# Side-chain preferences of a minibinder against an Enterobacterales cupin

A glutamate on a loop, next to a leucine and a short way along the chain from an arginine, gives this site its character, placing negative charge beside a run of hydrophobic side chains. The target is a cupin domain-containing protein from Enterobacterales, and the binder is a helical miniprotein of 93 residues.

Target sequence: MIKAFSKEIAKALVDPLVGIGIAELAKGKALNSFGTRIAAGKKVGCHAHFHGEEWYIILAGRGRMYLGDVENQKLVNFRNHNVKQGDIFCIPPGTAHQLQAESQLDLIFLCPNSHLETDRILFPDMC

Starting binder sequence: SEAKKVVKDMQELLGKPEELDHKKAREFVVRVKKAVKNFKEDSPLYQKAQKERMNLIFALAAGSPIPSLLEKFKKSADALKELAANEDELLKN

Folding the sequences together gives this model.
């Protein structure tokens, strides 16, 4: 089934304190795709996954992706990158990540189902 | 039934809201998924239960604070309760 990001993200529930809307897009056996809209200045909580990859495609806006590698339940090797419209990248298992929107940020992420359910571990904020 | 057991466990946690955290809520997302597996998928009650489950998933992914998470958790429990109350009619043959 074909899904339109703009249509699906318009239906997303947004907690105004959090400023993040998430919509289900196309679903596959190994990967599912989700649309995300992050209000300017808001951020996703820092988290990691330990099985499978998570791919990000930035559709509009700009932000900063904070990264840290998980070792012994702690974050090491901190780094960050500007992300903007047209960028694509992969977060490997064992790398904690936190995305902060500078402007309103629209993106698609692809992941196994487990990344939203059983394989999502929270870490302290990097930003 | 499995659905009724999950409802009971969710209601017990709602009675102790200080014990709810993101990890426990994610565990129930999985339990609700399993509980609805054998229901007729075209019923409005099944569709509501899946909608509230997805709303809870997205609140967790967005990092919603506990008060908002409790609201979504309660809605998921209520939807599952209503589905389970009609299981004689709505379970797949």
């Amino acid at each position: 089934m074909i899904k339109a990001f703009s249509k699906e993200i318009a239906k997303a529930l947004v907690d105004p304190l959090v400023g993040i809307g998430i919509a289900e897009l196309a679903k596959g056996k190994a990967l599912n795709s989700f649309g995300t809209r992050i209000a300017a200045g808001k951020k996703v909580g820092c988290h990691a996954h330990f099985h499978g990859e998570e791919w990000y495609i930035i559709l509009a806006g700009r932000g900063r992706m904070y990264l840290g590698d998980v070792e012994n339940q702690k974050l090491v090797n901190f780094r960050n990158h500007n992300v903007k419209q047209g960028d694509i990248f992969c977060i490997p298992p064992g790398t904690a990540h936190q995305l902060q929107a500078e402007s309103q940020l629209d993106l698609i992420f692809l992941c196994p189902n487990s990344h939203l359910e059983t394989d999502r571990i929270l870490f302290p904020d990097m930003c | 039934s499995e659905a009724k057991k999950v409802v009971k466990d969710m209601q017990e946690l709602l009675g102790k809201p200080e014990e709810l955290d993101h990890k426990k809520a994610r565990e129930f997302v999985v339990r609700v998924k399993k509980a609805v597996k054998n229901f007729k998928e075209d019923s409005p009650l099944y569709q509501k239960a899946q909608k509230e489950r997805m709303n809870l998933i997205f609140a967790l992914a967005a990092g919603s604070p506990i008060p908002s998470l409790l609201e979504k958790f309660k809605k998921s429990a209520d939807a599952l309760k209503e589905l389970a109350a009609n299981e004689d009619e709505l379970l797949k043959n």

All structures and outcomes here are computed predictions, not measurements, and real binding may differ.

In the starting complex, that glutamate, Glu117, forms a salt bridge with binder Arg53 and lies against Arg26 and Val29 of binder helix 2. From helix 3, Phe58 rests on target Ile22, Ala23, Glu24 and Phe34, all in strands. Binder Asn55, Ile57 and Ala62 meet target Leu13, Leu116 and Ile20, respectively, while the backbone of Ala61 hydrogen-bonds to target Arg120. Each mutant is made from, and compared with, the best design so far, called the parent.

## Helices 2 and 3 and their surroundings

H22F is predicted to be harmless, scoring level with the parent. Neither histidine nor phenylalanine keeps a contact with the target from this helix 2 position, so the larger ring apparently finds nothing to cover. Binder Ile57 gains packing against target Glu117, to no evident benefit, and the parent stays.

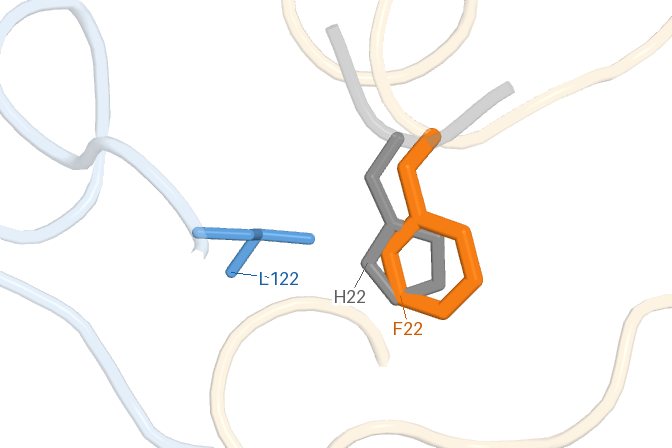
H22F near target Leu122, with the old side chain in gray, the new one in orange and the target in blue. In every panel, a dashed line is a polar contact in that particular model; some don't hold up in repeat predictions, and the text doesn't count them.

The double mutant M54F/K72E scores below the parent and is dropped. On helix 3, Phe54 lies against target Glu24, which methionine only grazes; on helix 4, position 72 brushes target Leu13 as either lysine or glutamate. Covering a carboxylate with a nonpolar ring could be costly, as could the charge reversal, but the two effects cannot be separated.

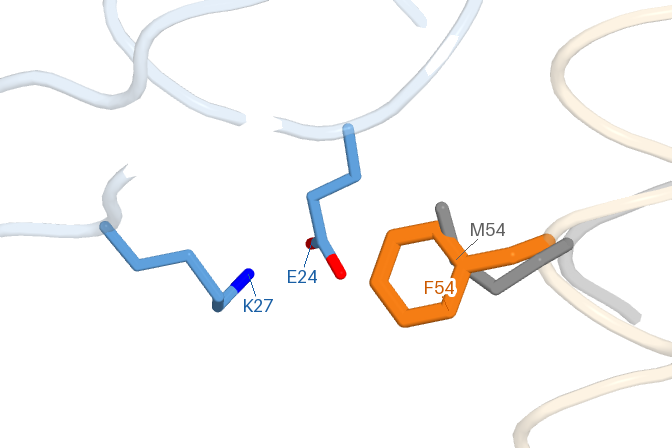
M54F with target Glu24 and Lys27.

With R53K, the design scores about the same, and the parent is retained. The salt bridge from helix 3 to target Glu117 disappears, and the shorter lysine makes no lasting contact in its place. This suggests that the bridge contributes little, as is often true of ion pairs that compete with water.

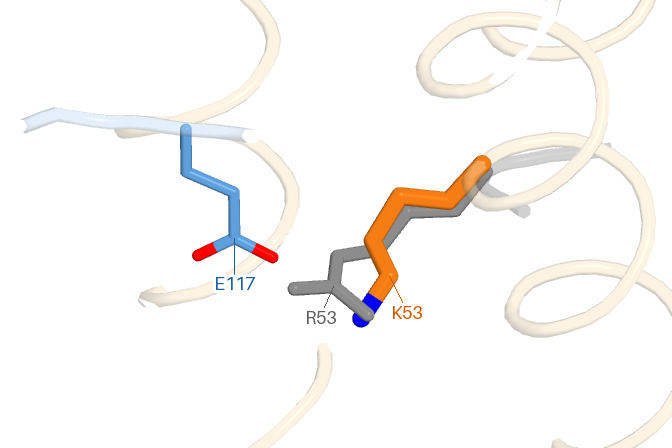
R53K with target Glu117.

K33F, on helix 2, is predicted to be very harmful and is discarded. The lysine only skims target Asn113 and Glu117, and phenylalanine loses even that, although binder Ile57 again gains contact with Glu117. Such light contacts hardly explain so large a drop. One possibility is that a positive charge near the glutamate matters even without close pairing.

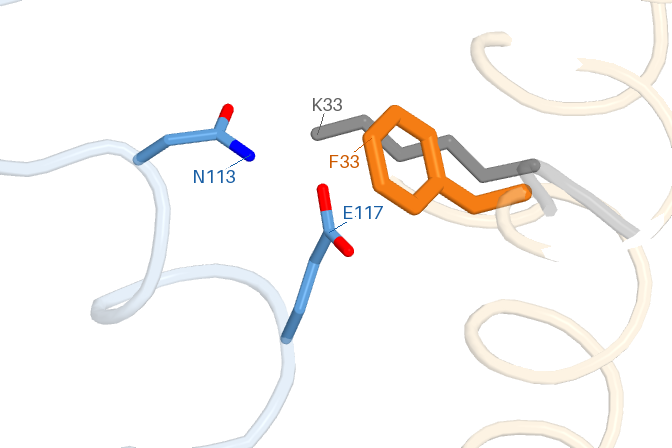
K33F with target Asn113 and Glu117.

The helix 3 mutant F58N scores below the parent, so phenylalanine stays. Where the ring spans target Ile22, Ala23, Glu24 and Phe34, asparagine reaches only Ile22, touching it and hydrogen-bonding to its backbone. Packing against target Glu117 also passes from binder Val29 to Val30. A polar bond seems a poor exchange for broad aromatic coverage of this mostly hydrophobic patch.

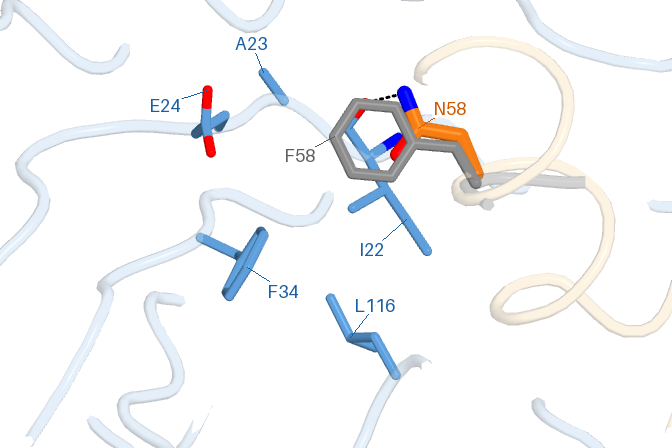
F58N with target Ile22, Ala23, Glu24, Phe34 and Leu116.

## The target loops around Asp15 and Glu117

Combining N55M, S68H and K72R gives a mutant that scores far below the parent and is not kept. Locally, the changes look attractive. Met55 keeps the contact with target Leu13 and adds Asp15. His68 hydrogen-bonds to Asp15, which serine only grazes, and leans on target Leu17, while Arg72 trades a faint Leu13 contact for a salt bridge to Asp15.

Elsewhere, however, binder Phe58 loses target Ala23 and Glu24, and binder Val29 loses Glu117. The bulkier side chains may engage one loop at the expense of how the remaining interface seats, though no single mutation can be blamed.

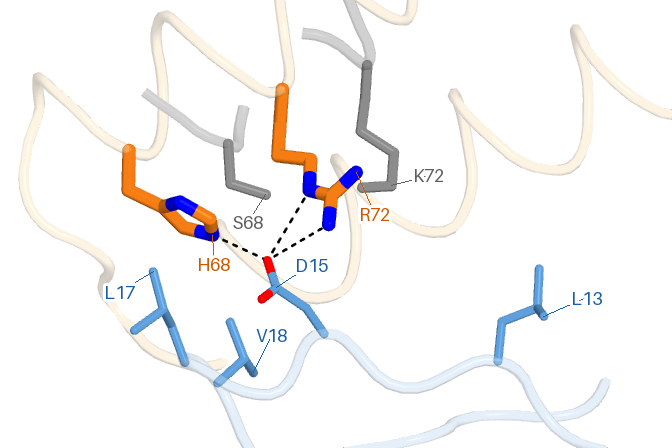
S68H and K72R with target Leu13, Asp15, Leu17 and Val18.

R53H is predicted to be harmless but brings no gain, leaving the parent unchanged. Like lysine, histidine gives up the salt bridge to target Glu117 and finds no other stable partner. Both substitutions thus point to this bridge being dispensable.

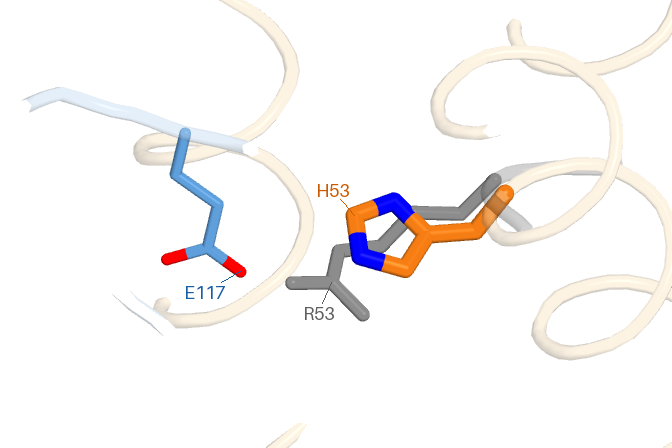
R53H with target Glu117.

A61G together with S64T is predicted to be very harmful, and neither is retained. Gly61 preserves the backbone hydrogen bond to target Arg120, and Thr64, in the loop after helix 3, brushes target Asp15 and Val18 as serine does. Binder Asn55 loses its packing against target Leu13, a modest change for such a fall. Glycine may loosen the helix, or the branched threonine may strain the loop.

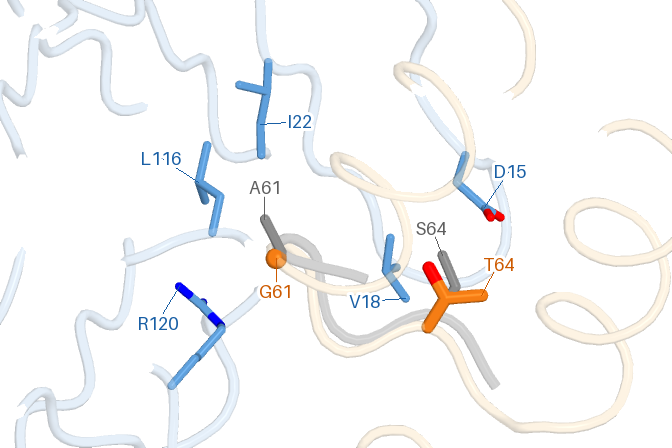
A61G and S64T with target Asp15, Val18, Ile22, Leu116 and Arg120.

K72R alone scores above the parent and becomes the new parent. Arginine settles against target Leu13, which lysine scarcely reaches, and binder Ile57 gains contact with target Glu117. The longer side chain, with its flat guanidinium group, plausibly offers the leucine more surface. The earlier triple mutant's decline therefore probably arises from its other mutations or from the combination.

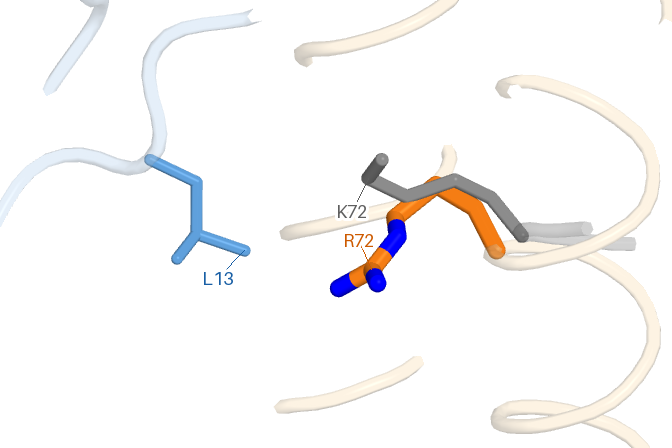
K72R with target Leu13.

## The binder's loops and helical framework

The triple mutant L20F/E41K/S43A scores level with this parent and is not carried forward. All three positions lie in binder loops, and none holds a contact with the target before or after. That may be why even a charge reversal passes without net effect.

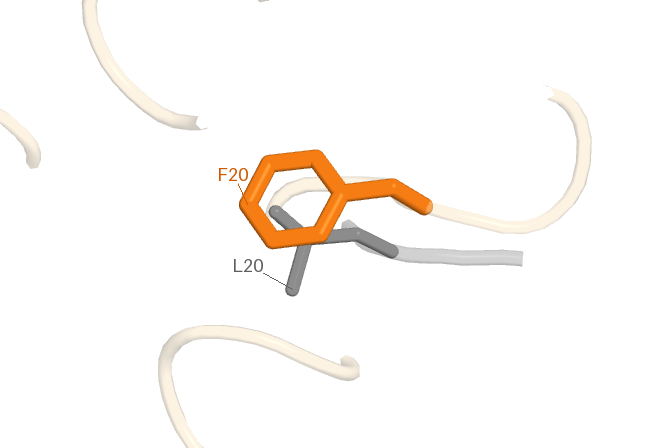
L20F, with no target residue close enough to be drawn.

K33Y paired with P65G scores far below the parent and is set aside. In this parent, Lys33 forms a salt bridge with target Glu117, whereas tyrosine makes no persistent contact. Pro65 lightly touches target Asp15, Leu17 and Val18; glycine keeps only the Asp15 contact, and the binder shifts on the target. The result agrees with K33F in suggesting that an aromatic ring cannot replace the lysine, although a more flexible loop could also contribute.

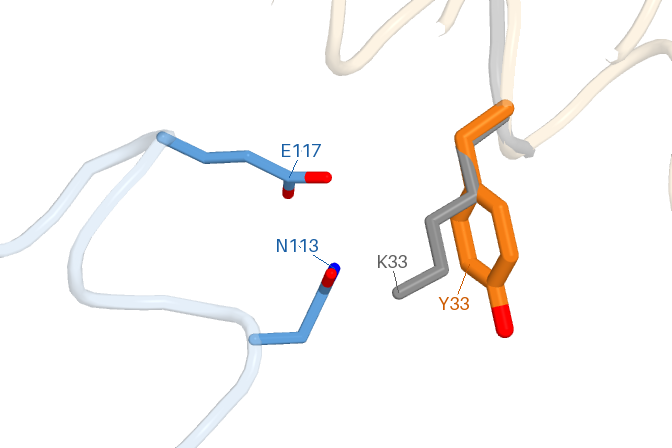
K33Y with target Asn113 and Glu117.

F28I with L69I is predicted to be helpful, and both mutations enter the parent. Neither position, on helix 2 and helix 4 respectively, engages the target before or after, yet the interface rearranges. Binder Arg26 gains a hydrogen bond to the backbone of target Arg120, and binder Ser64 gains one to target Asp15. Val30 now lies against target Glu117, while Val29, Arg53 and Ile57 release it. Repacking within the binder may adjust how its helices are presented, though the share of each mutation is unknown.

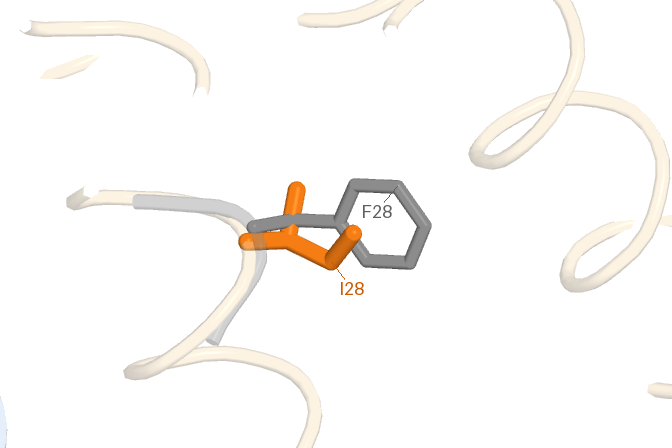
F28I, with no target residue within drawing distance.

## Charged and polar surfaces of the site

The mutant R26E/S68D scores far below the parent, which is kept. Arg26 lies along target Glu117 and Arg120 and hydrogen-bonds to the backbone of both, despite the nearby positive charge of Arg120. Glutamate cannot donate those bonds and loses contact. Ser68 hydrogen-bonds to target Asp15, whereas aspartate sets one negative charge beside another.

Binder Val30, Ser64 and Pro65 also lose their respective contacts with target Glu117, Asp15 and Leu17. Either mutation could account for the decline, since each presents an acid to a loop that already carries one.

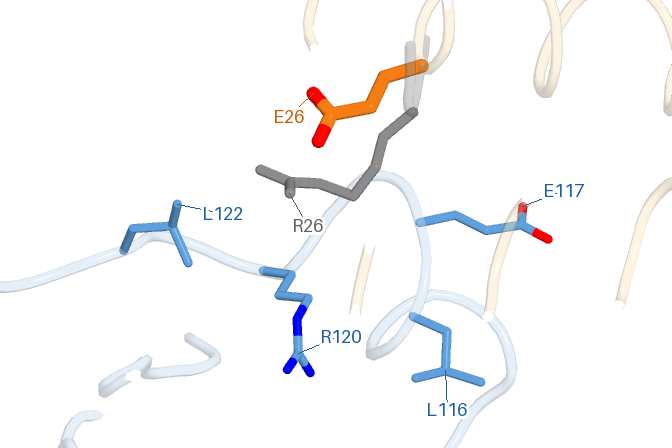
R26E with target Leu116, Glu117, Arg120 and Leu122.

Q50R, I57A and F73L together score above the parent and are all carried forward. Gln50 has no stable partner on the target, but arginine reaches from helix 3 to form a salt bridge with target Glu24, despite approaching target Lys27. Ala57 only grazes target Leu116, against which isoleucine packs, and binder Phe58 now extends its coverage to that leucine. Position 73 on helix 4 stays out of contact. The new ion pair and extra room for the ring are both plausible causes, but neither is tested alone.

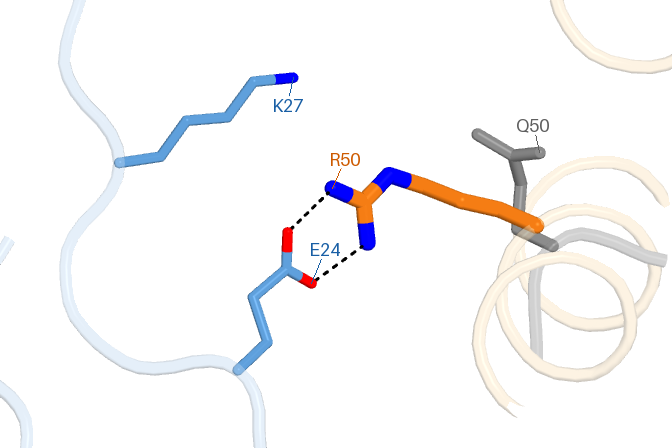
Q50R with target Glu24 and Lys27.

E27F, on helix 2, is predicted to be harmless, with no advantage that would displace the parent. Phenylalanine skims target Thr118 just as glutamate does. Binder Arg72 recovers its packing against target Leu13, which has lapsed in this parent, while Ser64 loses its hydrogen bond to target Asp15.

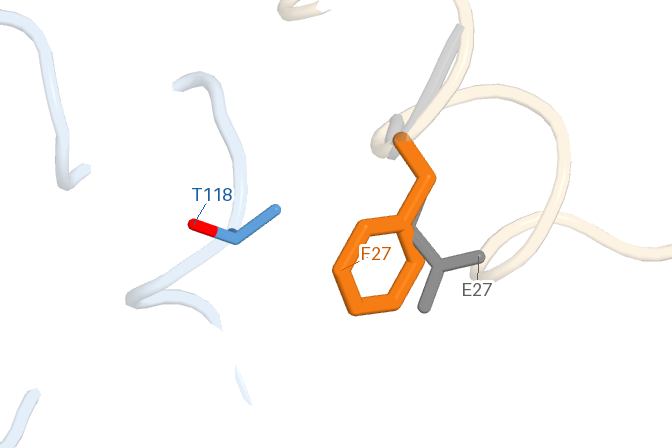
E27F with target Thr118.

E27Y scores about the same as the parent and is not adopted. Tyrosine turns the glancing contact with target Thr118 into closer packing, without a predicted benefit. Since an acid and two aromatic residues fare alike, this position appears tolerant.

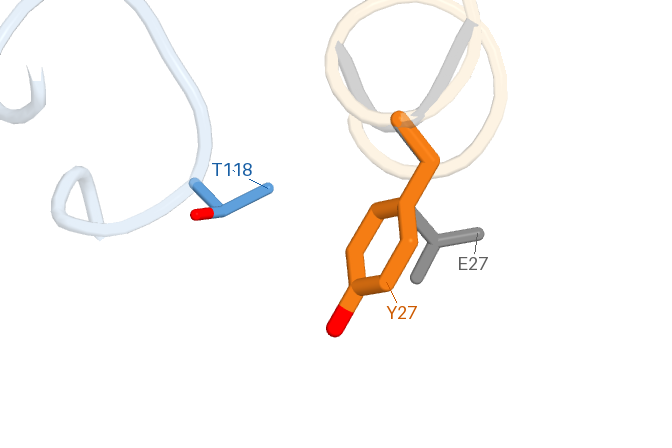
E27Y with target Thr118.

## The interface as a whole

The best design overall carries F28I, Q50R, I57A, L69I, K72R and F73L. It scores far above the starting design, and its interface is predicted with confidence.

Final binder sequence: SEAKKVVKDMQELLGKPEELDHKKAREIVVRVKKAVKNFKEDSPLYQKARKERMNLAFALAAGSPIPSILERLKKSADALKELAANEDELLKN

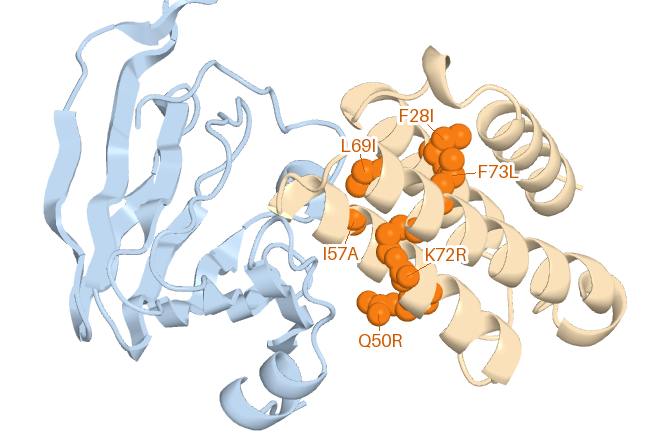
The final complex, with the target in pale blue, the binder in pale orange and the side chains that differ from the start as orange spheres.

The predictions favor a hydrophobic anchor flanked by partners for the target's acids. Binder position 58 suits an aromatic ring, which covers target Ile22, Ala23, Glu24, Phe34 and Leu116. Nearby, binder Ala62 meets target Ile20, Asn55 meets Leu13, and the Ala61 backbone bonds to Arg120. Around target Glu117, the favored arrangement is basic side chains at binder positions 26 and 33, with valine at 30. Target Asp15 is served by small, neutral hydrogen-bond donors, Ser64 and Ser68, while binder Pro65 rests on target Leu17. Arginine is preferred to lysine at 72, and Arg50 pairs with target Glu24, although its benefit is seen only alongside other mutations.

The predictions disfavor an aromatic residue at 33 and a small polar one at 58. On the less direct evidence of combined mutations, they also argue against acids at 26, 68 and 72, glycine at 61 or 65, and several bulky side chains crowded around target Asp15. Binder positions 22, 27 and 53 tolerate the substitutions tried. An added contact is not enough by itself to improve predicted binding, so each change is best judged by how the whole interface responds.